Client: The target is a putative bacterial tRNA (cytidine(34)-2'-O)-methyltransferase. The site spans a strand edge, neighbouring helices and a long loop.

The target sequence is: MSLNIVLFQPEIPQNTGNIARTCVLTNSKLHLIKPLGFSLDEKHLRRAGLDYWKYLDLTIYESYEELREKYKDSNFYFSTTHGNNFYTDVKYSDGDFIVFGRESSGLPDEIRDSDPSKCIRVPMINTTTRSLNLSNTVAIVTYEALRQVGFPDMK

The starting 90-residue minibinder is: QLKIEASDEAVEAREGGFFFRAKRVVDDDGDYFFELNVYYRSEDEDEYKKVARITVKSKNQSKDKMIKVFRKNVALFYLLAPFLYDDDFF

Predicted starting complex, target first:
């Protein structure tokens, strides 16, 4: 099983990095919708050797609409705190797209509201506590989808 | 810093154990992409391993624009690499 994880205008490179690691370890594809809210200045990056390898499959789009047009026939879920479905209430299938919003402001209304029946959320206690970190939310939803299909080829 | 070699077929660079090669591709739907493949070989190994593919949906671009896209996506790879290959990057 291979999922498609979509980050809409991600803002925090640590979150994107942790999500990329989740994707590599789950055989998921990562899609990034520009703009990216972090600098790509090559001068300050550390470069070191690799002791092992993992395969990263990453695609970058100028807009969400580019991705939707390319995959117009695919099944899409939208992760939002406004979703009426728990992430466990829907059935995930091979090749599904799961769209996650910006760290600071979530998904735009037009994306979130485009199909309310496809909006999912990770339930949390209702406090003054902030929402889960984006990378945690992605991992939780990804592993529920994998649980549903029995963790194929995973140990 | 990064020495880039560009030809009609590809944009390439080598740095440390990494080999970066990018080219224009057209997928089955007729969409154009700039596809960067990243390979790695340690000092003790003879064979490169493919460690990443970074694809940018795009229109046809000039060589100068392709080099800029190449540099940005190599930088993106280096930004993400510590999270993927963690123990030896820090």
């Amino acid at each position: 099983m291979s999922l498609n994880i979509v980050l809409f205008q991600p803002e925090i490179p640590q979150n994107t990095g942790n999500i990329a690691r989740t994707c590599v370890l789950t055989n998921s594809k990562l899609h990034l919708i520009k703009p990216l809210g972090f600098s790509l200045d090559e001068k300050h990056l550390r470069r070191a050797g690799l002791d092992y390898w993992k395969y990263l499959d990453l695609t970058i789009y100028e807009s969400y609409e580019e991705l939707r047009e390319k995959y117009k026939d695919s099944n899409f879920y939208f992760s939002t705190t406004h979703g009426n479905n728990f992430y466990t209430d829907v059935k995930y299938s091979d090749g599904d797209f799961i769209v996650f919003g910006r760290e600071s402001s979530g998904l735009p209304d037009e994306i979130r509201d485009s199909d309310p029946s496809k909006c999912i959320r990770v339930p949390m206690i209702n406090t003054t506590t902030r929402s889960l970190n984006l990378s945690n939310t992605v991992a939780i939803v990804t592993y529920e989808a994998l649980r549903q299909v029995g963790f194929p080829d995973m140990k | 810093q990064l020495k880039i070699e560009a030809s009609d077929e590809a944009v390439e660079a080598r740095e440390g154990g990494f080999f970066f090669r990018a080219k224009r591709v057209v997928d089955d739907d007729g969409d154009y992409f700039f596809e960067l493949n990243v390979y790695y070989r340690s000092e003790d190994e003879d064979e490169y391993k493919k460690v990443a593919r970074i694809t940018v949906k795009s229109k046809n671009q000039s060589k100068d624009k392709m080099i800029k896209v190449f540099r940005k996506n190599v930088a993106l790879f280096y930004l993400l690499a510590p999270f993927l290959y963690d123990d030896d990057f820090f």

How do they meet?

Consultant: Every structure and outcome here is computed by a model, not measured. Binder strand 5 pairs with the backbone of target L56, L58 and I60. The binder helix lies against target L40 and the helix running from P13 through R21, while binder D27, D29 and D31 form salt bridges with target K70. This is our initial working design.

Client: What does the binder edit A52V, in strand 5, do?

Consultant: It is predicted to impair binding. Alanine only grazes target Y55 and L56, whereas valine rests against L56. Binder L76 loses target L58, however, so the added bulk may disturb the neighbouring fit.

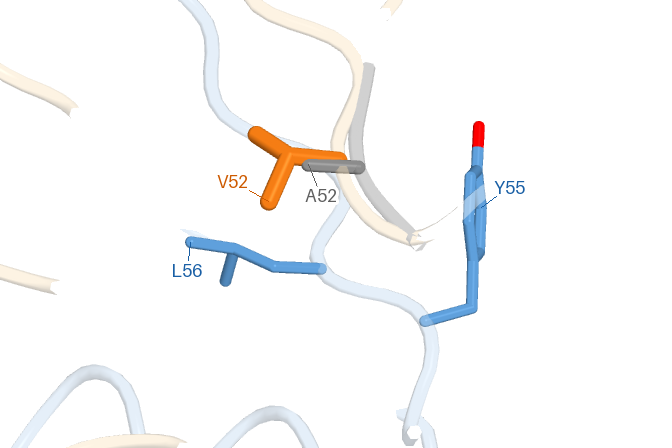
A52V near target Y55 and L56, with the old side chain gray, the new one orange and target residues blue. In every panel, a dashed line is a polar contact in that particular model; the text goes by what most predictions agree on, which may be fewer bonds.

Client: And D29N/F83R/F89L, in the helix and two loops?

Consultant: This variant is expected to be a much weaker binder. N29 gives up the salt bridge to target K70. R83 keeps phenylalanine's contacts and adds target N18, but puts a charge against target G17, where a flat nonpolar ring may fit better. Neither residue at binder position 89 makes a lasting contact.

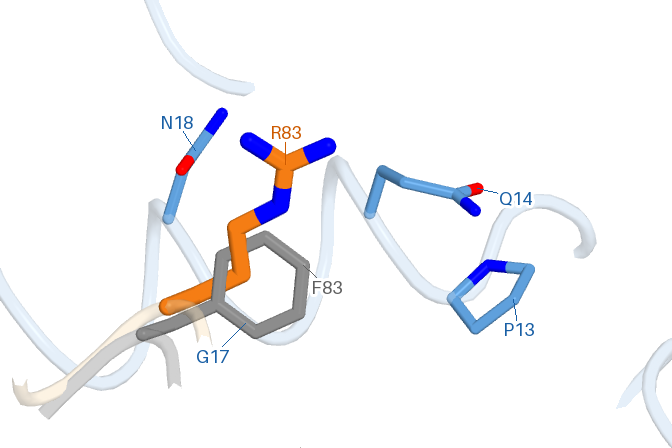
F83R beside target P13, Q14, G17 and N18.

Client: What about K50S/R53Y/L79M, across strand 5 and the helix?

Consultant: They are expected to reduce affinity sharply. S50 largely lets go of target Y55, and Y53 keeps the backbone pairing but loses the salt bridge to target D57. M79 meets target P13 and F38 as leucine does. With bridges to target K70 also lost, poorer charge pairing may contribute.

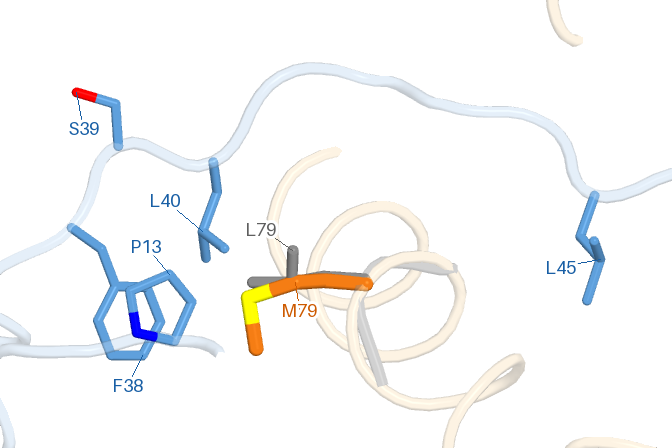
L79M among target P13, F38, L40 and L45.

Client: How does K3P/P82R/L84I fare?

Consultant: It is predicted to improve binding and becomes the working design. In the helix, I84 keeps target A20 and R21 while trading L56 for V24 and K54. Binder positions 3 and 82 have no stable contact before or after, so isoleucine's fit is a plausible cause, though not an isolated one.

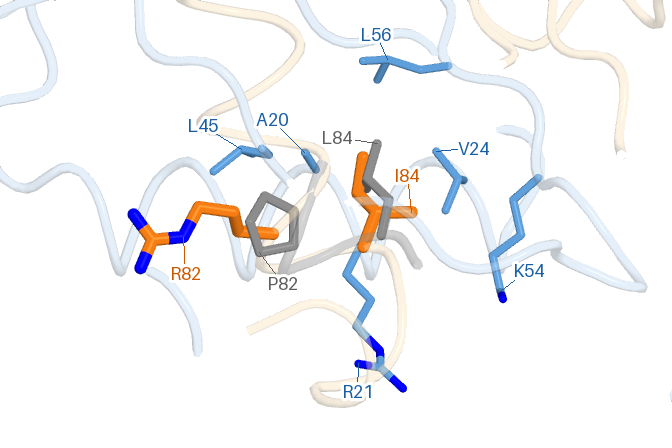
L84I and P82R with target A20, R21, V24 and K54.

Client: Next is L2F/K50H/A52P, at the N-terminus and in strand 5.

Consultant: A much weaker binder is expected, and no reliable complex emerges to show new contacts. Beforehand, binder K50 leans on target Y55, while L2 and A52 touch the target only lightly. Proline lacks a backbone NH and could distort the pairing strand.

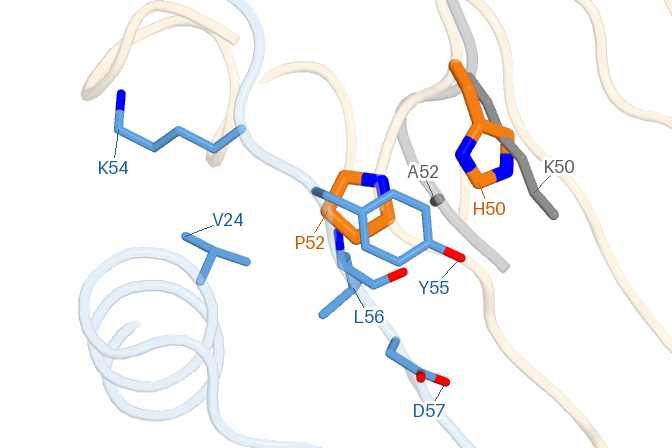
A52P and K50H overlaid on the earlier design's pose, near target Y55, L56 and D57.

Client: What does F83M do alone?

Consultant: It is expected to reduce affinity. Methionine still covers target Q14 and G17 and reaches P13, but the backbone hydrogen bond to target R21 disappears. The rigid ring may seat this end of the binder helix better.

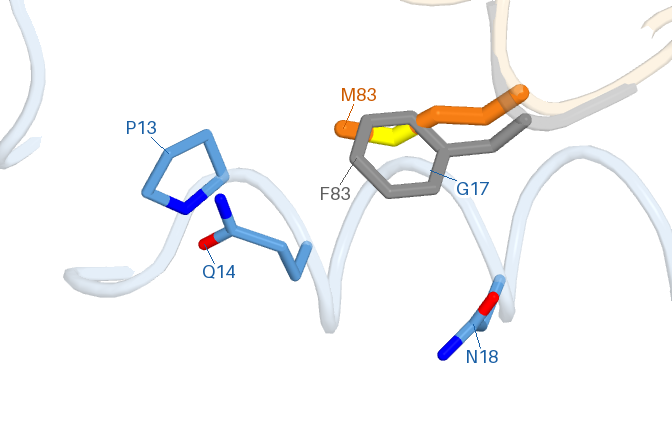
F83M beside target P13, Q14, G17 and N18.

Client: And R53L/K57N/N73W, in strand 5 and the helix?

Consultant: Together they are predicted to impair binding. L53 cannot form the salt bridge to target D57, and N57 gains a hydrogen bond to target E66 but loses backbone pairing with I60. W73 spreads over target L36, L40 and I60, far beyond asparagine's reach, apparently without making up the losses.

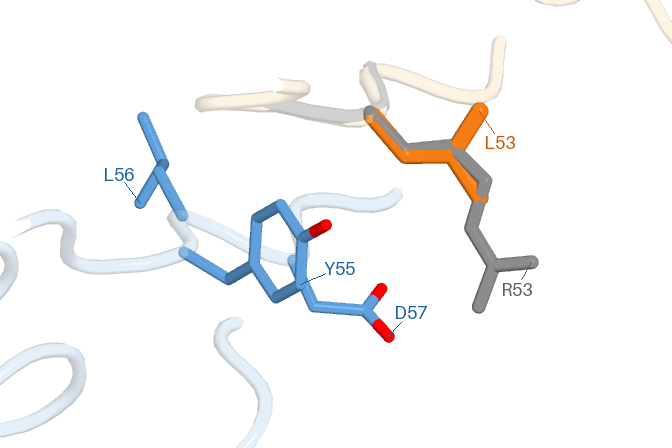
R53L near target Y55, L56 and D57.

Client: What about D31N, in strand 4?

Consultant: Predicted binding is essentially unchanged, so D31 stays. Its salt bridge to target K70 is already absent in the working design, and asparagine finds no partner either.

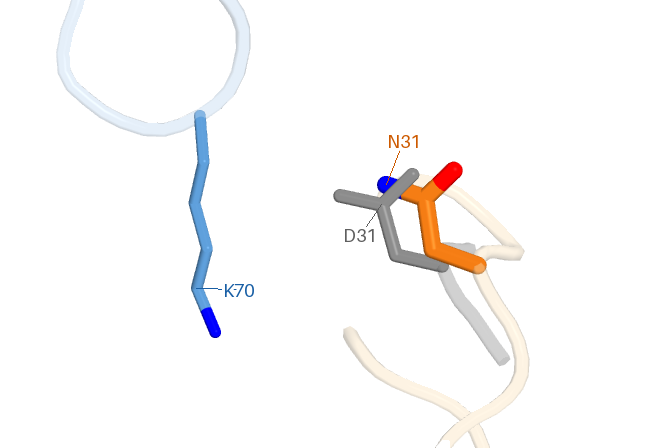
D31N with target K70.

Client: Then L79A/L80N/F90L, in the helix and tail?

Consultant: This is predicted to impair binding severely, leaving no dependable bound arrangement. In the working design, L79 sits on target P13 and F38, L80 sits on target T16 and A20, and F90 just brushes target R47. Shrinking one leucine and making the other polar probably strips away a hydrophobic anchor.

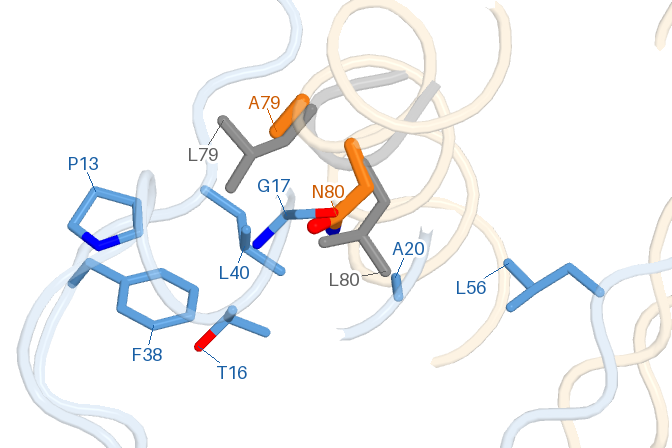
L79A and L80N among target P13, T16, A20 and F38.

Client: How about Y78K, in the helix?

Consultant: It is expected to enhance affinity and joins the working design. Lysine keeps tyrosine's contact with target L45 and adds a hydrogen bond to the backbone of target K43. A flexible carbon chain ending in a donor seems well matched to this loop.

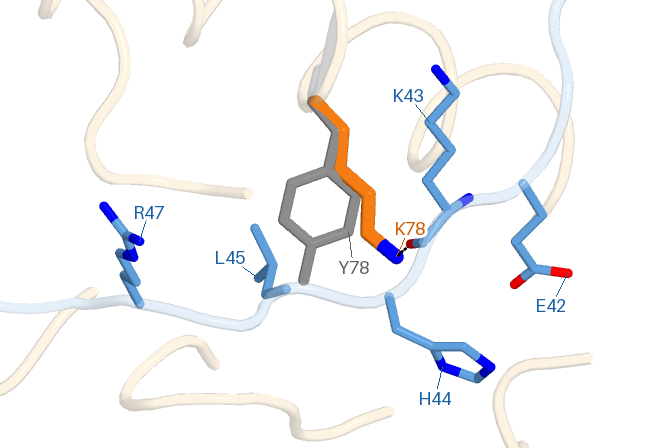
Y78K beside target K43, H44 and L45.

Client: And Y40Q/A52K/Y85L, in strands 4 and 5 and the helix?

Consultant: The variant is expected to be a far weaker binder, and its placement is uncertain. It replaces Y40, which touches target A48, and Y85, which lies against target L50 and W53. It also puts a charge where alanine meets target L56. Any of these could spoil the nonpolar fit.

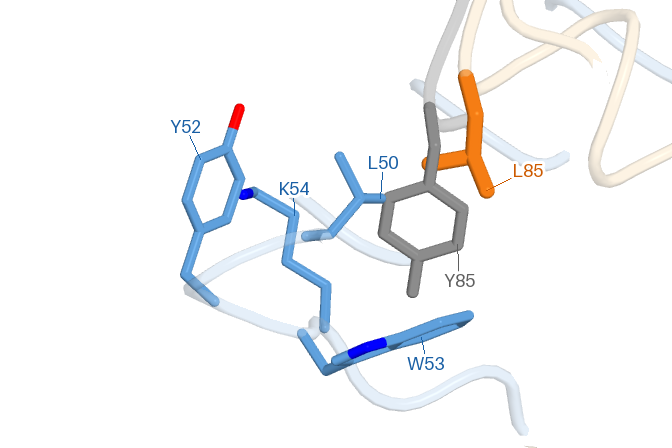
Y85L overlaid on the earlier design's pose, near target L50, Y52, W53 and K54.

Client: What happens with E15R/D27Q/D86Q, in strands 2 and 3 and the tail?

Consultant: These edits are expected to reduce affinity greatly. R15 keeps target H44 but loses L45, and the glutamines forfeit salt bridges to target K70 and R21. Binder D29 and D31 release K70 too, suggesting that the acidic cluster acts together.

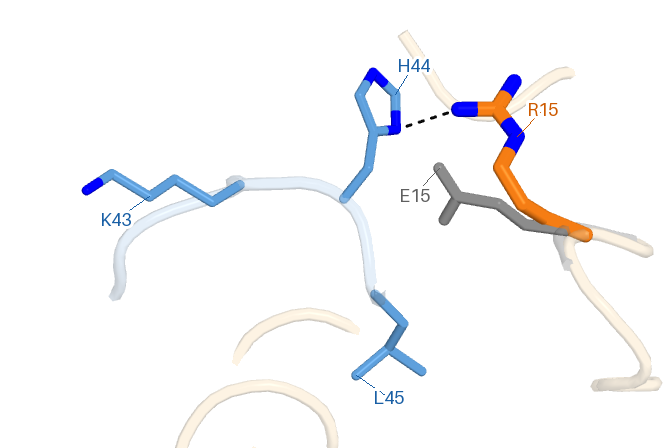
E15R near target K43, H44 and L45.

Client: And E15M/F83M/D86L?

Consultant: It is predicted to impair binding strongly. M15 loses glutamate's hydrogen bonds to target H44 and L45. M83, already unfavorable alone, drops its backbone bond to target R21, and L86 merely touches that arginine where aspartate pairs with its charge.

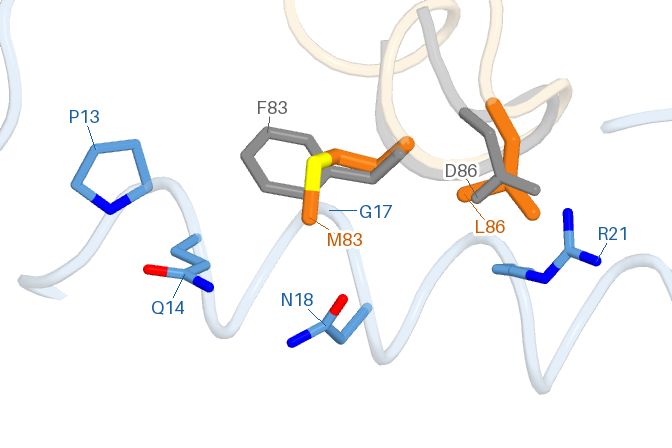
F83M and D86L with target Q14, G17 and R21.

Client: How does A52M/T55Y/F83Q compare?

Consultant: It is expected to be a weaker binder. M52 still meets target L56. In the same strand, Y55 retains backbone pairing but loses threonine's additional hydrogen bonds to target L58 and T59. Q83 loses target Q14. Their separate effects are unresolved.

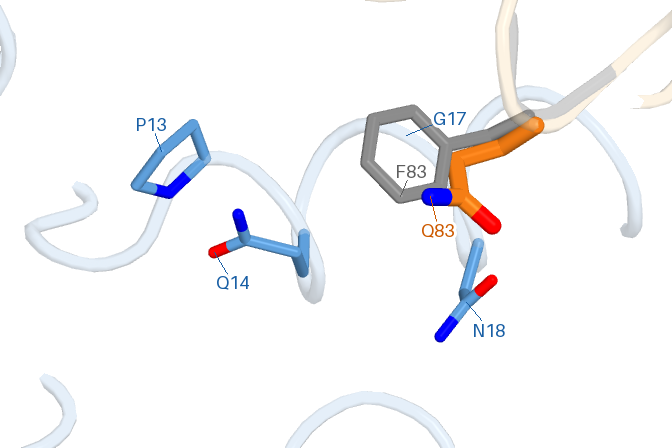
F83Q beside target P13, Q14, G17 and N18.

Client: What of N73G, in the helix?

Consultant: Expected affinity holds about level, and the working design keeps N73. Asparagine only skims target I60, so glycine has little contact to lose.

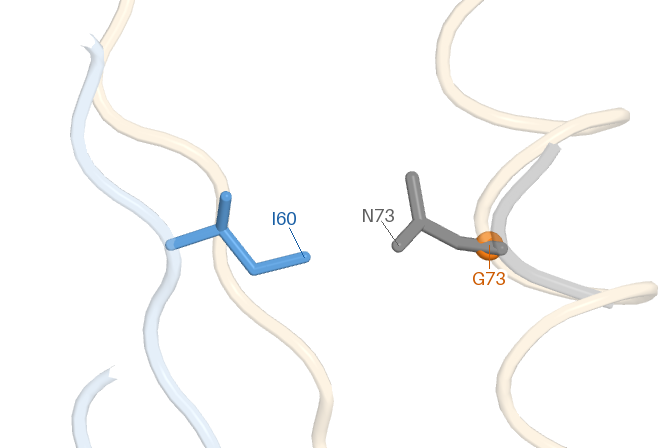
N73G with target I60.

Client: And E15L/Y40F/V51I, all in strands?

Consultant: The combination is predicted to impair binding. L15 loses target H44 and L45, F40 moves from target A48 to L50, and I51 shifts from target W53 to L50 while keeping its backbone pairing. The lost hydrogen bonds to the loop may outweigh the new nonpolar contacts.

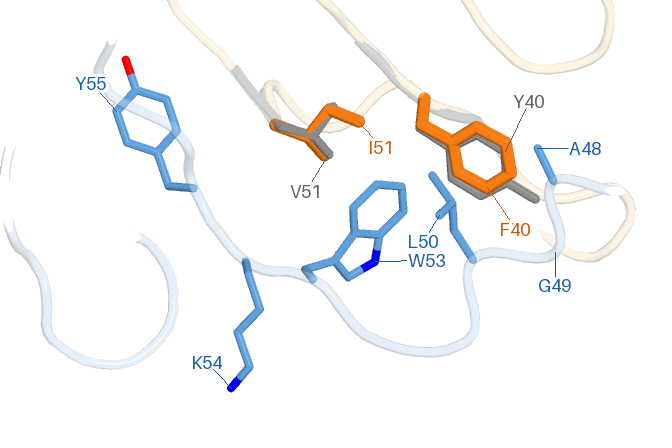
V51I and Y40F near target A48, L50 and W53.

Client: What about F33E/K72E/L80Y, in strand 4 and the helix?

Consultant: It is expected to reduce affinity substantially. E33 loses phenylalanine's contact with target K70 without gaining a salt bridge. E72 removes a positive charge near target K34, which ought to help. Y80 adds target G17, L56 and L58 to leucine's contacts, but may crowd that space, since binder T55 also loses hydrogen bonds.

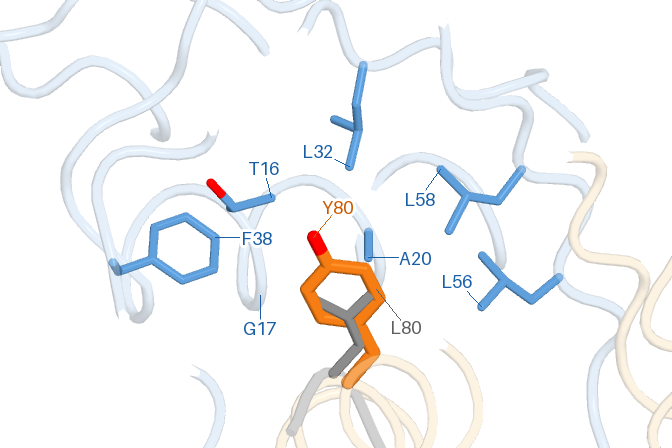
L80Y among target T16, G17, A20, L56 and L58.

Client: And F20W/T55S/N73S, in strands 3 and 5 and the helix?

Consultant: This variant is expected to be a stronger binder and becomes the working design. W20 loses phenylalanine's contact with target L45, and S73 has no regular partner. S55 keeps the backbone pairing and touches target T59, without threonine's extra hydrogen bonds. Binder L76 regains target L58, but the contacts do not clearly explain the gain.

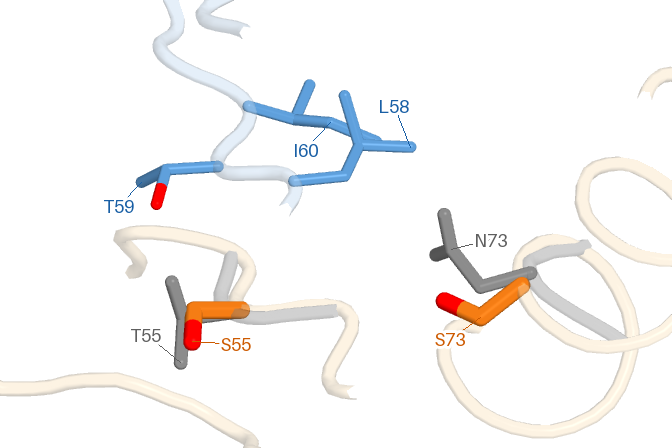
T55S and N73S near target L58, T59 and I60.

Client: Which design is best overall?

Consultant: The one carrying K3P/F20W/T55S/N73S/Y78K/P82R/L84I. It is expected to be a much stronger binder than the start, and its interface is predicted with confidence.

Its sequence is: QLPIEASDEAVEAREGGFFWRAKRVVDDDGDYFFELNVYYRSEDEDEYKKVARISVKSKNQSKDKMIKVFRKSVALFKLLARFIYDDDFF

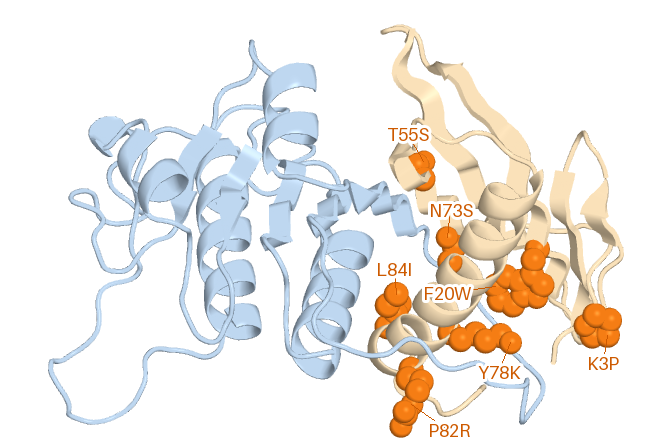
The final complex, with the target pale blue, the binder pale orange and side chains that differ from the start as orange spheres.

Client: So what does this target want from a binder?

Consultant: The predictions favor a regular strand at binder positions 51 to 57, paired with target L56, L58 and I60. That strand does best with a small alanine at 52, arginine at 53 facing target D57, and serine or threonine at 55.

In the binder helix, they favor leucines at 79 and 80 against target P13, F38, T16 and A20, phenylalanine at 83 over target G17, isoleucine at 84 near target V24, and tyrosine at 85 on target L50. Around this nonpolar core, binder K78 and E15 hydrogen-bond to the target loop, and acidic residues face target K70. Binder position 73 appears tolerant of small side chains.

They disfavor bulk or proline at binder position 52, replacing the ring at 83, shrinking the helix leucines or making them polar or larger, and removing several acidic groups at once. The preferences for A52, K78 and F83 rest on single edits, while most others are inferred from combined ones.